# Side-chain changes in a nanobody designed against a fungal cupin protein

Target, a cupin type-2 domain-containing protein from leotiomyceta (possibly one domain of it): MILLMKNLTMTTNHTNDPAASPSPLRRIVTGHSSTGKAIVTNDDVLCPVNFFDPSSLASSTDFGLTLLFRSEAEASSTDDSKTIASPASISISNTVPFRDPYKTAMQIVEPGHVNWRLLDLPPHSTAPLHRTTSVDLGVVLKGEVVLELDDGVERILKEHDSIVQRGTIHAWHNRTDSSVRMMFIILPSDAVISHDGQALDDVGIEV

Starting nanobody: QVQLVESGGGLVQPGRSLRLSCAASGYTIKYKLMAWYRQAPGKQRELVASILSPAMTNYADSVKGRFTISRDNGKNTVYLQMNSLKPEDTAVYYCNVPWEDYWGQGTQVTVSS

Here is the predicted structure of the unmutated complex.
């Protein structure tokens, strides 16, 4: 009879705010012309996507996700194209044309790939405890968020504060009346091995 | 190879219940966003429900309070409990992994007297 951890409320403001949505953002991508000149290949305004329904844009009450970049590797030309890489191995090509990850399928951590994303947390919301096998390089772009780790440890991060998440279990809490925007670069890693020899693999919310 | 296999559809009378199951193979659903979509004849496919965890779920307005999405990670399976079924719930129901764009083949649900 665990009552509840209803502290995980997803409630937001009570007003009917039909025009509210997380701010769009501009992304510029550069590349090379056929003659090797530096050019702009993309200059886009991206609207955050509803995390729970990627076919829809996020509203002010949704968790917003904006996928900015996902690395690509050079296509293999060898007959033994099944080269096995460790989950943490990364190969990034500037020759393969940019493939826009916005609104496409993407895991939070993809072995062999770096990804770059924005997360928008609505007021009074929580991204519950989870762990990924990655190094997450993050910064708060707007608002104030609370990091929760094990044993009730919490840290408040304010605008422009940064975090290096080294495969640790964590939650993000927006306990404010304003939205929070965070930016993350996520690099896949091997799992952390504890003193007891146990791998600390991916963890999401318990089911 | 990833497969999502739906089951549990059928013909039922209005007001009755059905439970759909989606068994995944070749893909571990633990910690992934999982969803049910449906497509009625002549209509676009629409989200019915999605689940990241028991505490993080999303439902279409038309099914809130009647449908419940759940998951059993040990069986690598997602469920949709559909109560108080109405004729307008008639559709092919698809299991989906939204951020990976994997789809099942669908199961038909028909609600008619």
């Amino acid at each position: 009879m665990i009552l509840l951890m209803k502290n995980l409320t997803m409630t937001t403001n009570h007003t009917n705010d039909p025009a509210a949505s997380p701010s769009p953002l501009r992304r510029i991508v550069t590349g090379h012309s056929s003659t090797g000149k530096a050019i702009v290949t993309n200059d886009d305004v991206l609207c955050p996507v509803n995390f729970f329904d990627p076919s829809s844009l996020a509203s002010s009450t949704d968790f917003g996700l904006t996928l900015l970049f996902r690395s690509e590797a050079e296509a293999s030309s060898t007959d033994d194209s099944k080269t096995i890489a460790s989950p943490a191995s990364i190969s990034i090509s500037n020759t393969v044309p940019f493939r826009d990850p916005y609104k496409t399928a993407m895991q939070i951590v993809e072995p062999g790939h770096v990804n770059w994303r924005l997360l928008d947390l609505p007021p009074h919301s929580t991204a519950p405890l989870h762990r990924t096998t990655s190094v997450d390089l993050g910064v708060v772009l707007k608002g104030e968020v609370v990091l929760e780790l094990d044993d009730g440890v919490e840290r408040i991060l304010k605008e422009h504060d940064s975090i290096v998440q080294r495969g640790t279990i964590h939650a993000w809490h927006n306990r404010t009346d304003s939205s929070v925007r965070m930016m993350f670069i996520i690099l896949p890693s091997d799992a952390v091995i504890s003193h007891d020899g146990q791998a600390l693999d991916d963890v999401g919310i318990e089911v | 190879q990833v497969q999502l296999v739906e089951s549990g559809g059928g013909l039922v009378q209005p007001g009755r219940s059905l439970r759909l199951s989606c068994a995944a193979s070749g893909y571990t659903i633990k910690y992934k966003l999982m969803a049910w979509y449906r497509q009625a004849p002549g209509k676009q496919r629409e989200l019915v429900a999605s689940i990241l965890s028991p505490a993080m779920t999303n439902y279409a307005d038309s099914v809130k309070g009647r449908f419940t999405i759940s998951r059993d990670n040990g069986k690598n399976t997602v469920y949709l409990q559909m109560n108080s079924l109405k004729p307008e719930d008639t559709a092919v129901y698809y299991c989906n992994v939204p951020w990976e764009d994997y789809w099942g083949q669908g199961t038909q649900v028909t609600v008619s007297s």

The site was a largely loop-built surface around target Phe51 and Phe52. Binder Leu33, Leu52, Met56 and Asn58 gathered around these rings, while CDR3 reached target Met106 and Gln107, and CDR1 met target Asp202 to Gly204. Residues are numbered sequentially along each chain, not by an antibody scheme.

All structures and shifts in binding described here were computed, and none was measured. Each step modified the running best, initially the starting nanobody, and was compared with it.

## 1. Leu33→Asn and Glu100→His

With Leu33→Asn in CDR1 and Glu100→His in CDR3, the nanobody was predicted to bind far worse. Leu33 had rested against target Phe51 and Phe52, and Glu100 had hydrogen-bonded to target Gln107. The variant had no reliable pose. A polar amide may suit the aromatic rings poorly, but the two changes could not be separated, and neither was kept.

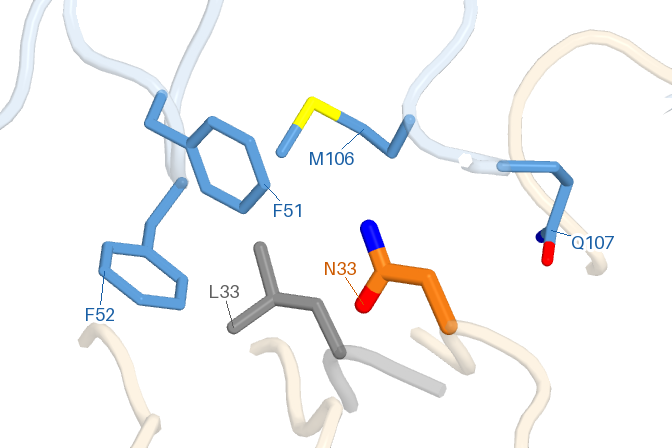
Leu33→Asn near target Phe51 and Phe52, with the old side chain gray, the new one orange and target residues blue. The close-ups each come from a single predicted structure, whose polar contacts are dashed; only those that persist from model to model count as bonds in the text.

## 2. Lys32→Leu and Glu100→Tyr

Pairing Lys32→Leu in CDR1 with Glu100→Tyr was computed to be unfavorable. Lys32 had made no consistent target contact, so losing the carboxylate that bonded to target Gln107 was a plausible cause. The new contacts could not be established, however, and the starting design stayed in place.

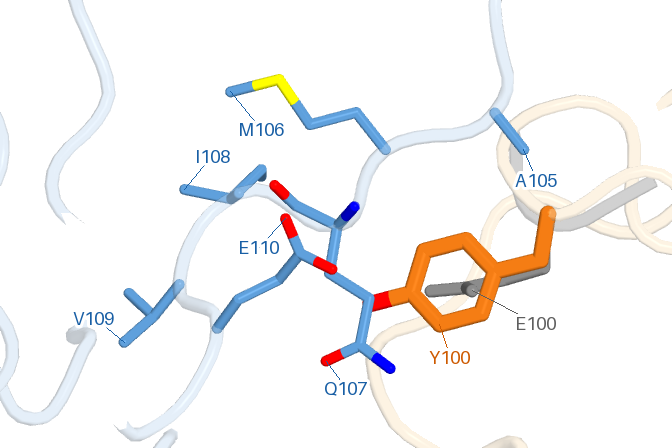
Glu100→Tyr, with the variant laid onto the earlier pose beside target Ala105 to Glu110.

## 3. Ser50→Met and Glu100→Ile

A variant carrying Ser50→Met in CDR2 and Glu100→Ile underperformed by a wide margin in silico. Binder Ser50 had hydrogen-bonded to the backbone of target Phe52, and Glu100 to target Gln107. Neither nonpolar replacement is suited to such a bond, which may explain why no dependable pose emerged. Both were discarded.

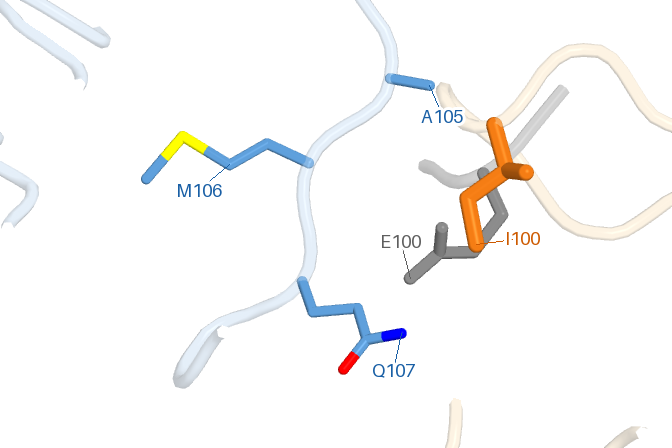
Glu100→Ile, with the variant laid onto the earlier pose near target Ala105, Met106 and Gln107.

## 4. Leu33→Thr

Leu33→Thr alone gave what was expected to be a much weaker binder, and it was dropped. The placement of the nanobody became uncertain. Threonine is shorter and more polar than leucine, and probably could not reproduce its packing against target Phe51 and Phe52.

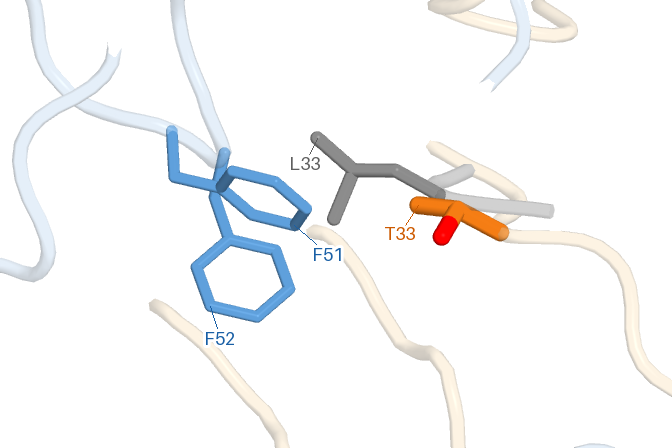
Leu33→Thr beside target Phe51 and Phe52.

## 5. Tyr27→Trp and Ser50→Thr

The combination of Tyr27→Trp in CDR1 and Ser50→Thr was predicted to bind far worse and was not adopted. Tyr27 had only grazed target Gln107. Threonine retains the hydroxyl that Ser50 offered to the target Phe52 backbone, although its extra methyl might crowd that spot. With no trustworthy pose, the contacts did not reveal which change was responsible.

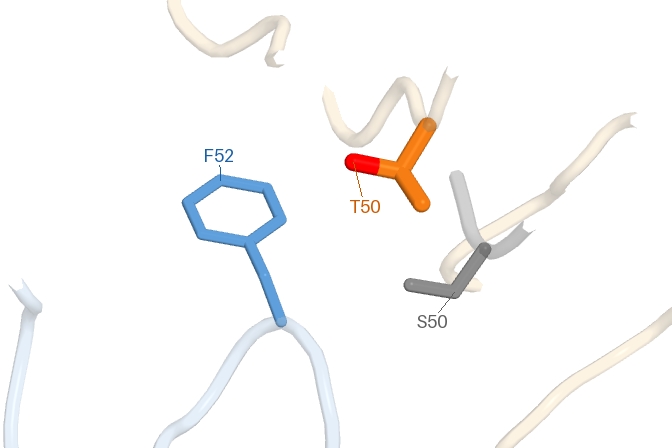
Ser50→Thr next to target Phe52.

## 6. Trp99→Ser

On its own, Trp99→Ser in CDR3 was computed to be strongly unfavorable. The tryptophan had packed against target Phe51, Pro54, Leu65 and Leu67, and had hydrogen-bonded to the Phe51 backbone. Its main chain had also paired with that of target Met106. The serine variant could not be placed reliably, suggesting that the starting pose relied on the large ring and that nothing here compensated for its removal. Trp99 was retained.

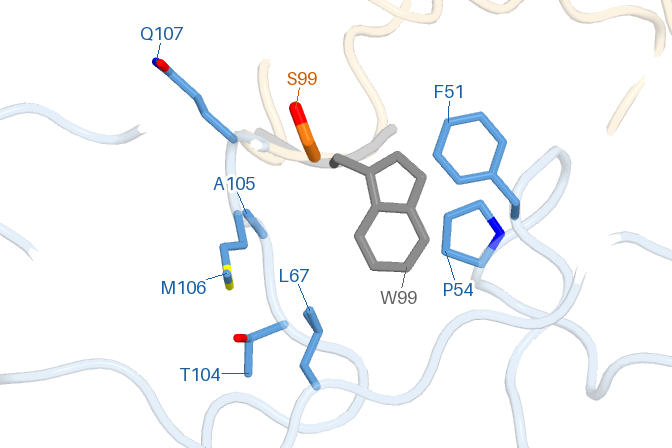
Trp99→Ser, with the variant laid onto the earlier pose among target Phe51, Pro54, Leu67 and Met106.

## 7. Lys32→Arg and Ser50→Lys

Introducing Lys32→Arg with Ser50→Lys produced a design expected to be a far weaker binder, so neither was kept. The first change preserved the charge at a position without a stable contact. The second put a long, charged chain where a small hydroxyl had met the target Phe52 backbone. That seemed the likelier problem, though no convincing pose was available to support the inference.

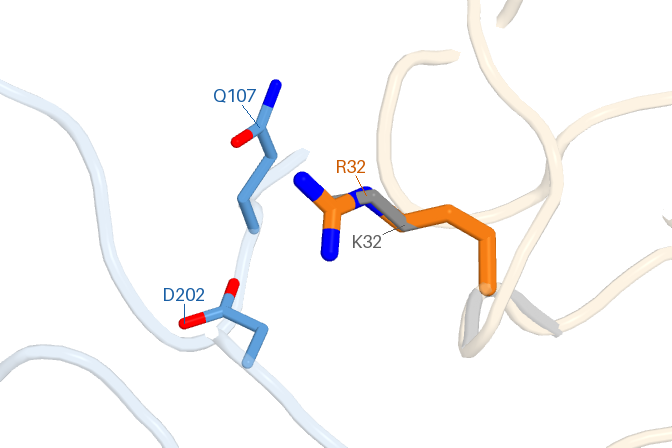
Lys32→Arg, with the variant laid onto the earlier pose near target Gln107 and Asp202.

## 8. Leu33→Phe

The single change Leu33→Phe underperformed severely in silico and was rejected. An aromatic ring might have complemented target Phe51 and Phe52, yet the variant lacked a well-defined pose. Together with step 4, this suggested that the position needed the size and shape of leucine, and that hydrophobicity alone was insufficient.

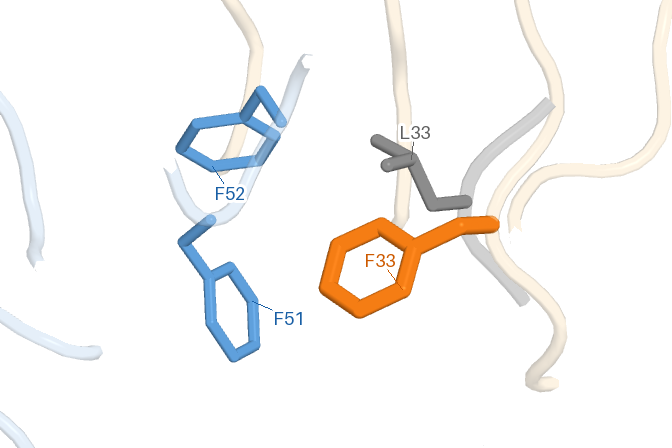
Leu33→Phe beside target Phe51 and Phe52.

## 9. Tyr31→Asp and Asn58→His

With Tyr31→Asp in CDR1 and Asn58→His in CDR2, the nanobody was predicted to bind better. Tyr31 had hydrogen-bonded to the backbone of target Asp202 and lain against Val203 and Gly204, whereas Asp31 only brushed Gly204 and Ile205. His58 packed on target Phe52, as the asparagine had. Its ring may have fitted that aromatic surface better, but the contacts did not clearly explain the gain. Both changes entered the running best.

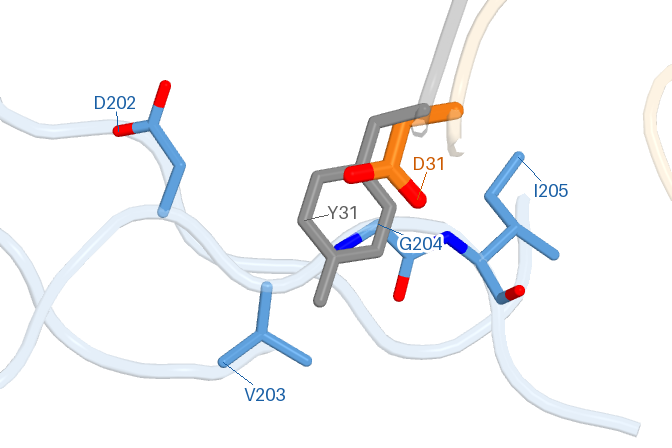
Tyr31→Asp alongside target Asp202, Val203, Gly204 and Ile205.

## 10. Met56→Phe

Met56→Phe in CDR2 was computed to be favorable and was carried forward. Both side chains touched target Phe52, Phe63 and Pro128. Since the partners were unchanged, the benefit probably came from fit: a flat, rigid ring can lie against aromatic and proline rings with less loss of freedom than a flexible methionine.

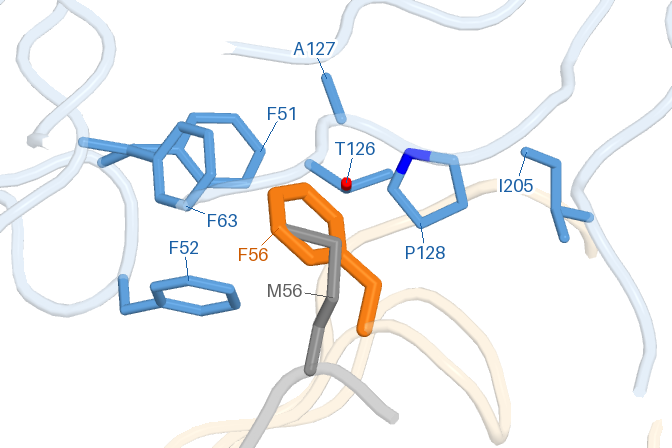
Met56→Phe among target Phe52, Phe63 and Pro128.

## 11. Leu52→Val, Pro54→Val and Phe56→Leu

Changing CDR2 with Leu52→Val, Pro54→Val and Phe56→Leu gave an expected much weaker binder. Val52 still met target Phe51 and also reached Ile205. Binder Pro54 had lightly touched target Ile205 to Val207, while Val54 skimmed only Glu206. Leu56 kept the partners of Phe56. Such modest differences did not account for so large a predicted loss, although removing the aromatic ring or the proline's restraint on the loop may have contributed. The running best was unchanged.

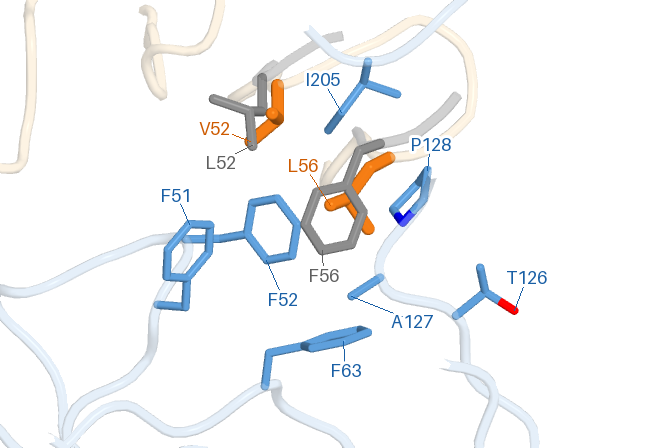
Phe56→Leu and Leu52→Val near target Phe51, Phe52, Phe63, Pro128 and Ile205.

## 12. Asp31→Tyr, Leu52→Met and Trp99→Asn

The variant with Asp31→Tyr, Leu52→Met and Trp99→Asn was predicted to bind about as well as the running best, and it was not adopted. Its pose nevertheless shifted. Asn99 gave up the tryptophan's hydrophobic contacts with target Val49, Phe51, Leu65 and Leu67, and instead hydrogen-bonded to the backbone of target Pro54 and Lys103.

Asp31 had by then been bonded to the target Gly204 backbone. The restored Tyr31 paired its main chain with target Ile108 and hydrogen-bonded to Thr133 and Asp202. Met52 added packing on target Met106 and Ile108, and binder Lys30 formed a salt bridge with target Asp202. Meanwhile, binder Leu33 left target Phe51, and framework Tyr37 lost its bond to target Asp53. Gains and losses apparently balanced.

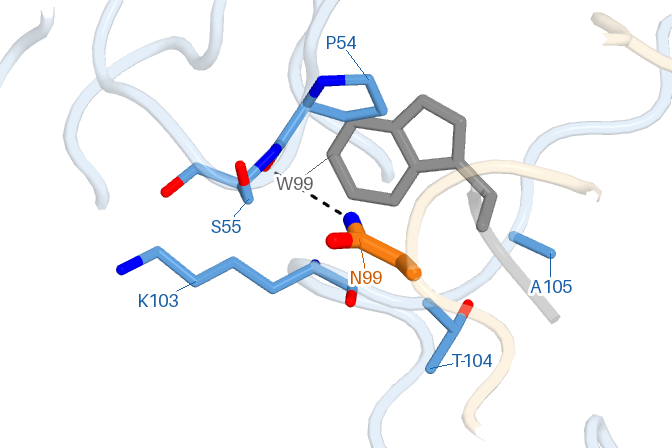
Trp99→Asn, with the old binder laid onto the new pose near target Pro54, Lys103 and Thr104.

## 13. Ser50→Asn and Phe56→Ile

Together, Ser50→Asn and Phe56→Ile were computed to be highly unfavorable, and both were set aside. They altered the hydrogen bond to the target Phe52 backbone and the ring that covered target Phe52, Phe63 and Pro128. Disturbing both contacts around Phe52 may have been too much, but no credible pose remained from which to judge.

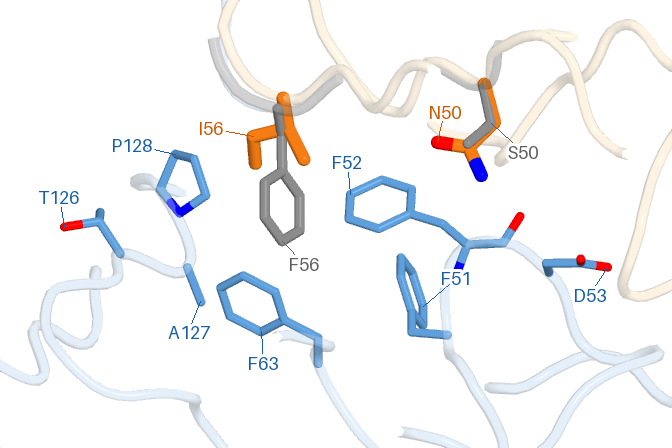
Phe56→Ile and Ser50→Asn, with the variant laid onto the earlier pose near target Phe52, Phe63 and Pro128.

## 14. Asp31→Tyr, Ser53→Ile and Trp99→Asn

Combining Asp31→Tyr, Ser53→Ile in CDR2 and Trp99→Asn outperformed the running best in silico, and all three were carried forward. The pose shifted much as in step 12, with the same losses at binder Leu33 and Tyr37 and the same Lys30 salt bridge. Tyr31 paired backbones with target Ile108, packed on Val109 and Thr132, and hydrogen-bonded to Asp202. Asn99 bonded to the target Lys103 backbone, while binder Leu52 reached target Met106 and Ile108.

Ile53 exchanged the serine's hydrogen bond to the target Ile205 backbone for packing against both His130 and Ile205. This nonpolar contact may have tipped the balance, but the design also differed from step 12 in retaining Leu52, so isoleucine could not take sole credit.

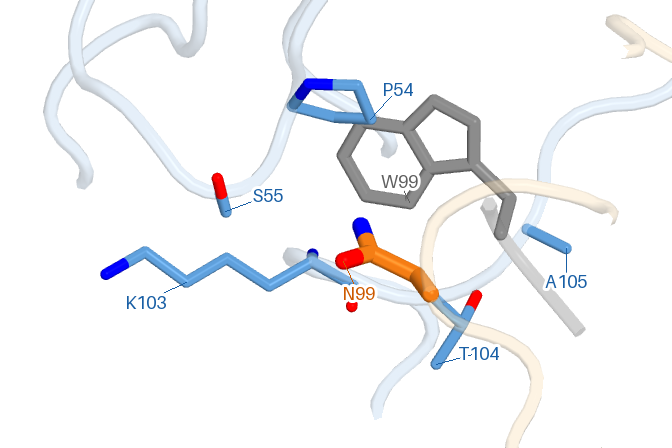
Trp99→Asn, with the old binder laid onto the new pose beside target Pro54, Lys103 and Thr104.

## 15. Leu52→Arg and His58→Val

Leu52→Arg with His58→Val was predicted to bind worse and was not retained. Arg52 hydrogen-bonded to the backbone of target Phe51 and Met106 but lacked the leucine's packing on Met106 and Ile108. Val58 still touched target Phe52. The pose moved again, breaking the Lys30 salt bridge and switching the backbone partner of binder Tyr31 from target Ile108 to Gln107. The new hydrogen bonds apparently did not repay these losses.

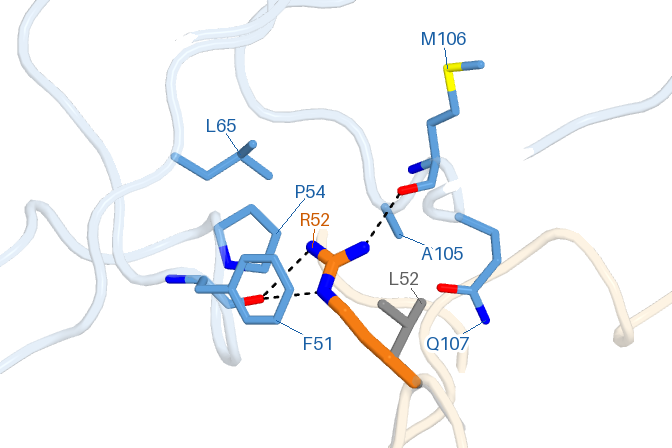
Leu52→Arg, with the old binder laid onto the new pose near target Phe51, Met106 and Gln107.

## 16. Tyr31→Phe, Leu33→Tyr and Ile53→His

A design bearing Tyr31→Phe, Leu33→Tyr and Ile53→His was expected to be a far weaker binder and was discarded. Phe31 lacked the hydroxyl that had probably bonded to target Asp202. Tyr33 added bulk beside target Phe52, and His53 put a polar ring where isoleucine had met target His130 and Ile205. Any of these could have contributed, and the pose was too uncertain to distinguish them.

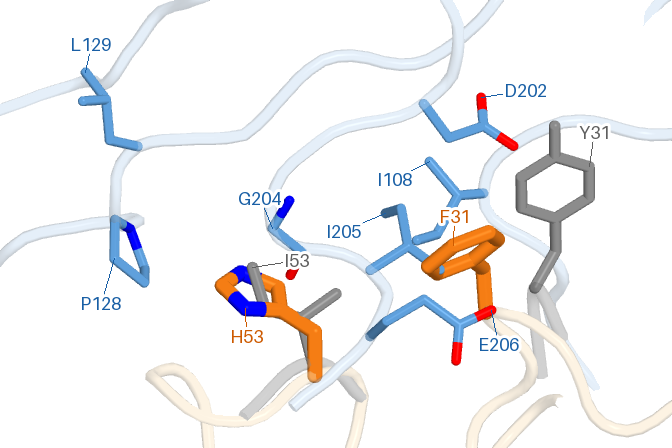
Tyr31→Phe and Ile53→His, with the variant laid onto the earlier pose near target Ile108, Asp202 and Ile205.

## The final design

The best design overall came from step 14: QVQLVESGGGLVQPGRSLRLSCAASGYTIKYKLMAWYRQAPGKQRELVASILIPAFTHYADSVKGRFTISRDNGKNTVYLQMNSLKPEDTAVYYCNVPNEDYWGQGTQVTVSS

It was predicted to bind far better than the start, and its interface was modelled with confidence. It carried Ser53→Ile, Met56→Phe, Asn58→His and Trp99→Asn, while position 31 had returned to tyrosine. Framework Asn73 also hydrogen-bonded to target Ile205 and Glu206, although binder Asp72 lay close to the like charge of Glu206.

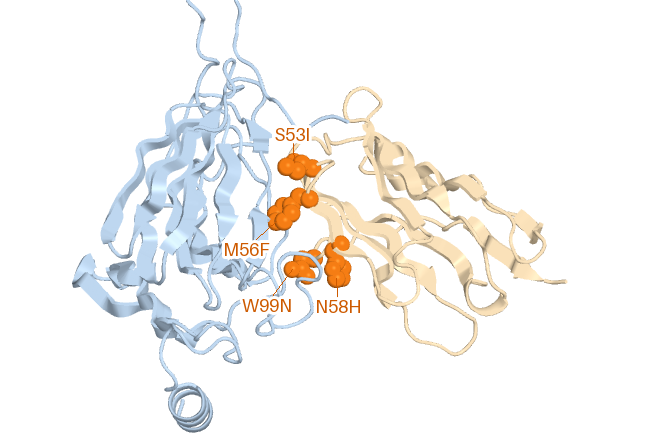
The final complex, with the target pale blue, the binder pale orange and side chains that differ from the start as orange spheres.

## What this target wants from a binder

The predictions favored close nonpolar packing around target Phe51 and Phe52. The best-supported choices were leucine at binder position 33 and phenylalanine at 56, both tested by single changes. Leu52 and Ile53 extended the packing to target Met106, Ile108, His130 and Ile205, and His58 lay against target Phe52, although their individual contributions were not isolated.

Around this core, the modelled interface used a small hydroxyl at binder position 50 for the target Phe52 backbone, with Tyr31 and a positive charge at position 30 facing target Asp202. Position 99 depended on context: tryptophan suited the starting pose, whereas asparagine served in the shifted pose that accompanied other changes.

The predictions argued against either shrinking or enlarging Leu33, and against stripping Trp99 down to serine without compensation. Every variant that replaced Ser50, Glu100 or Phe56, or put arginine at position 52, also fared worse in silico. Those changes always came with others, so the case for avoiding them was less certain.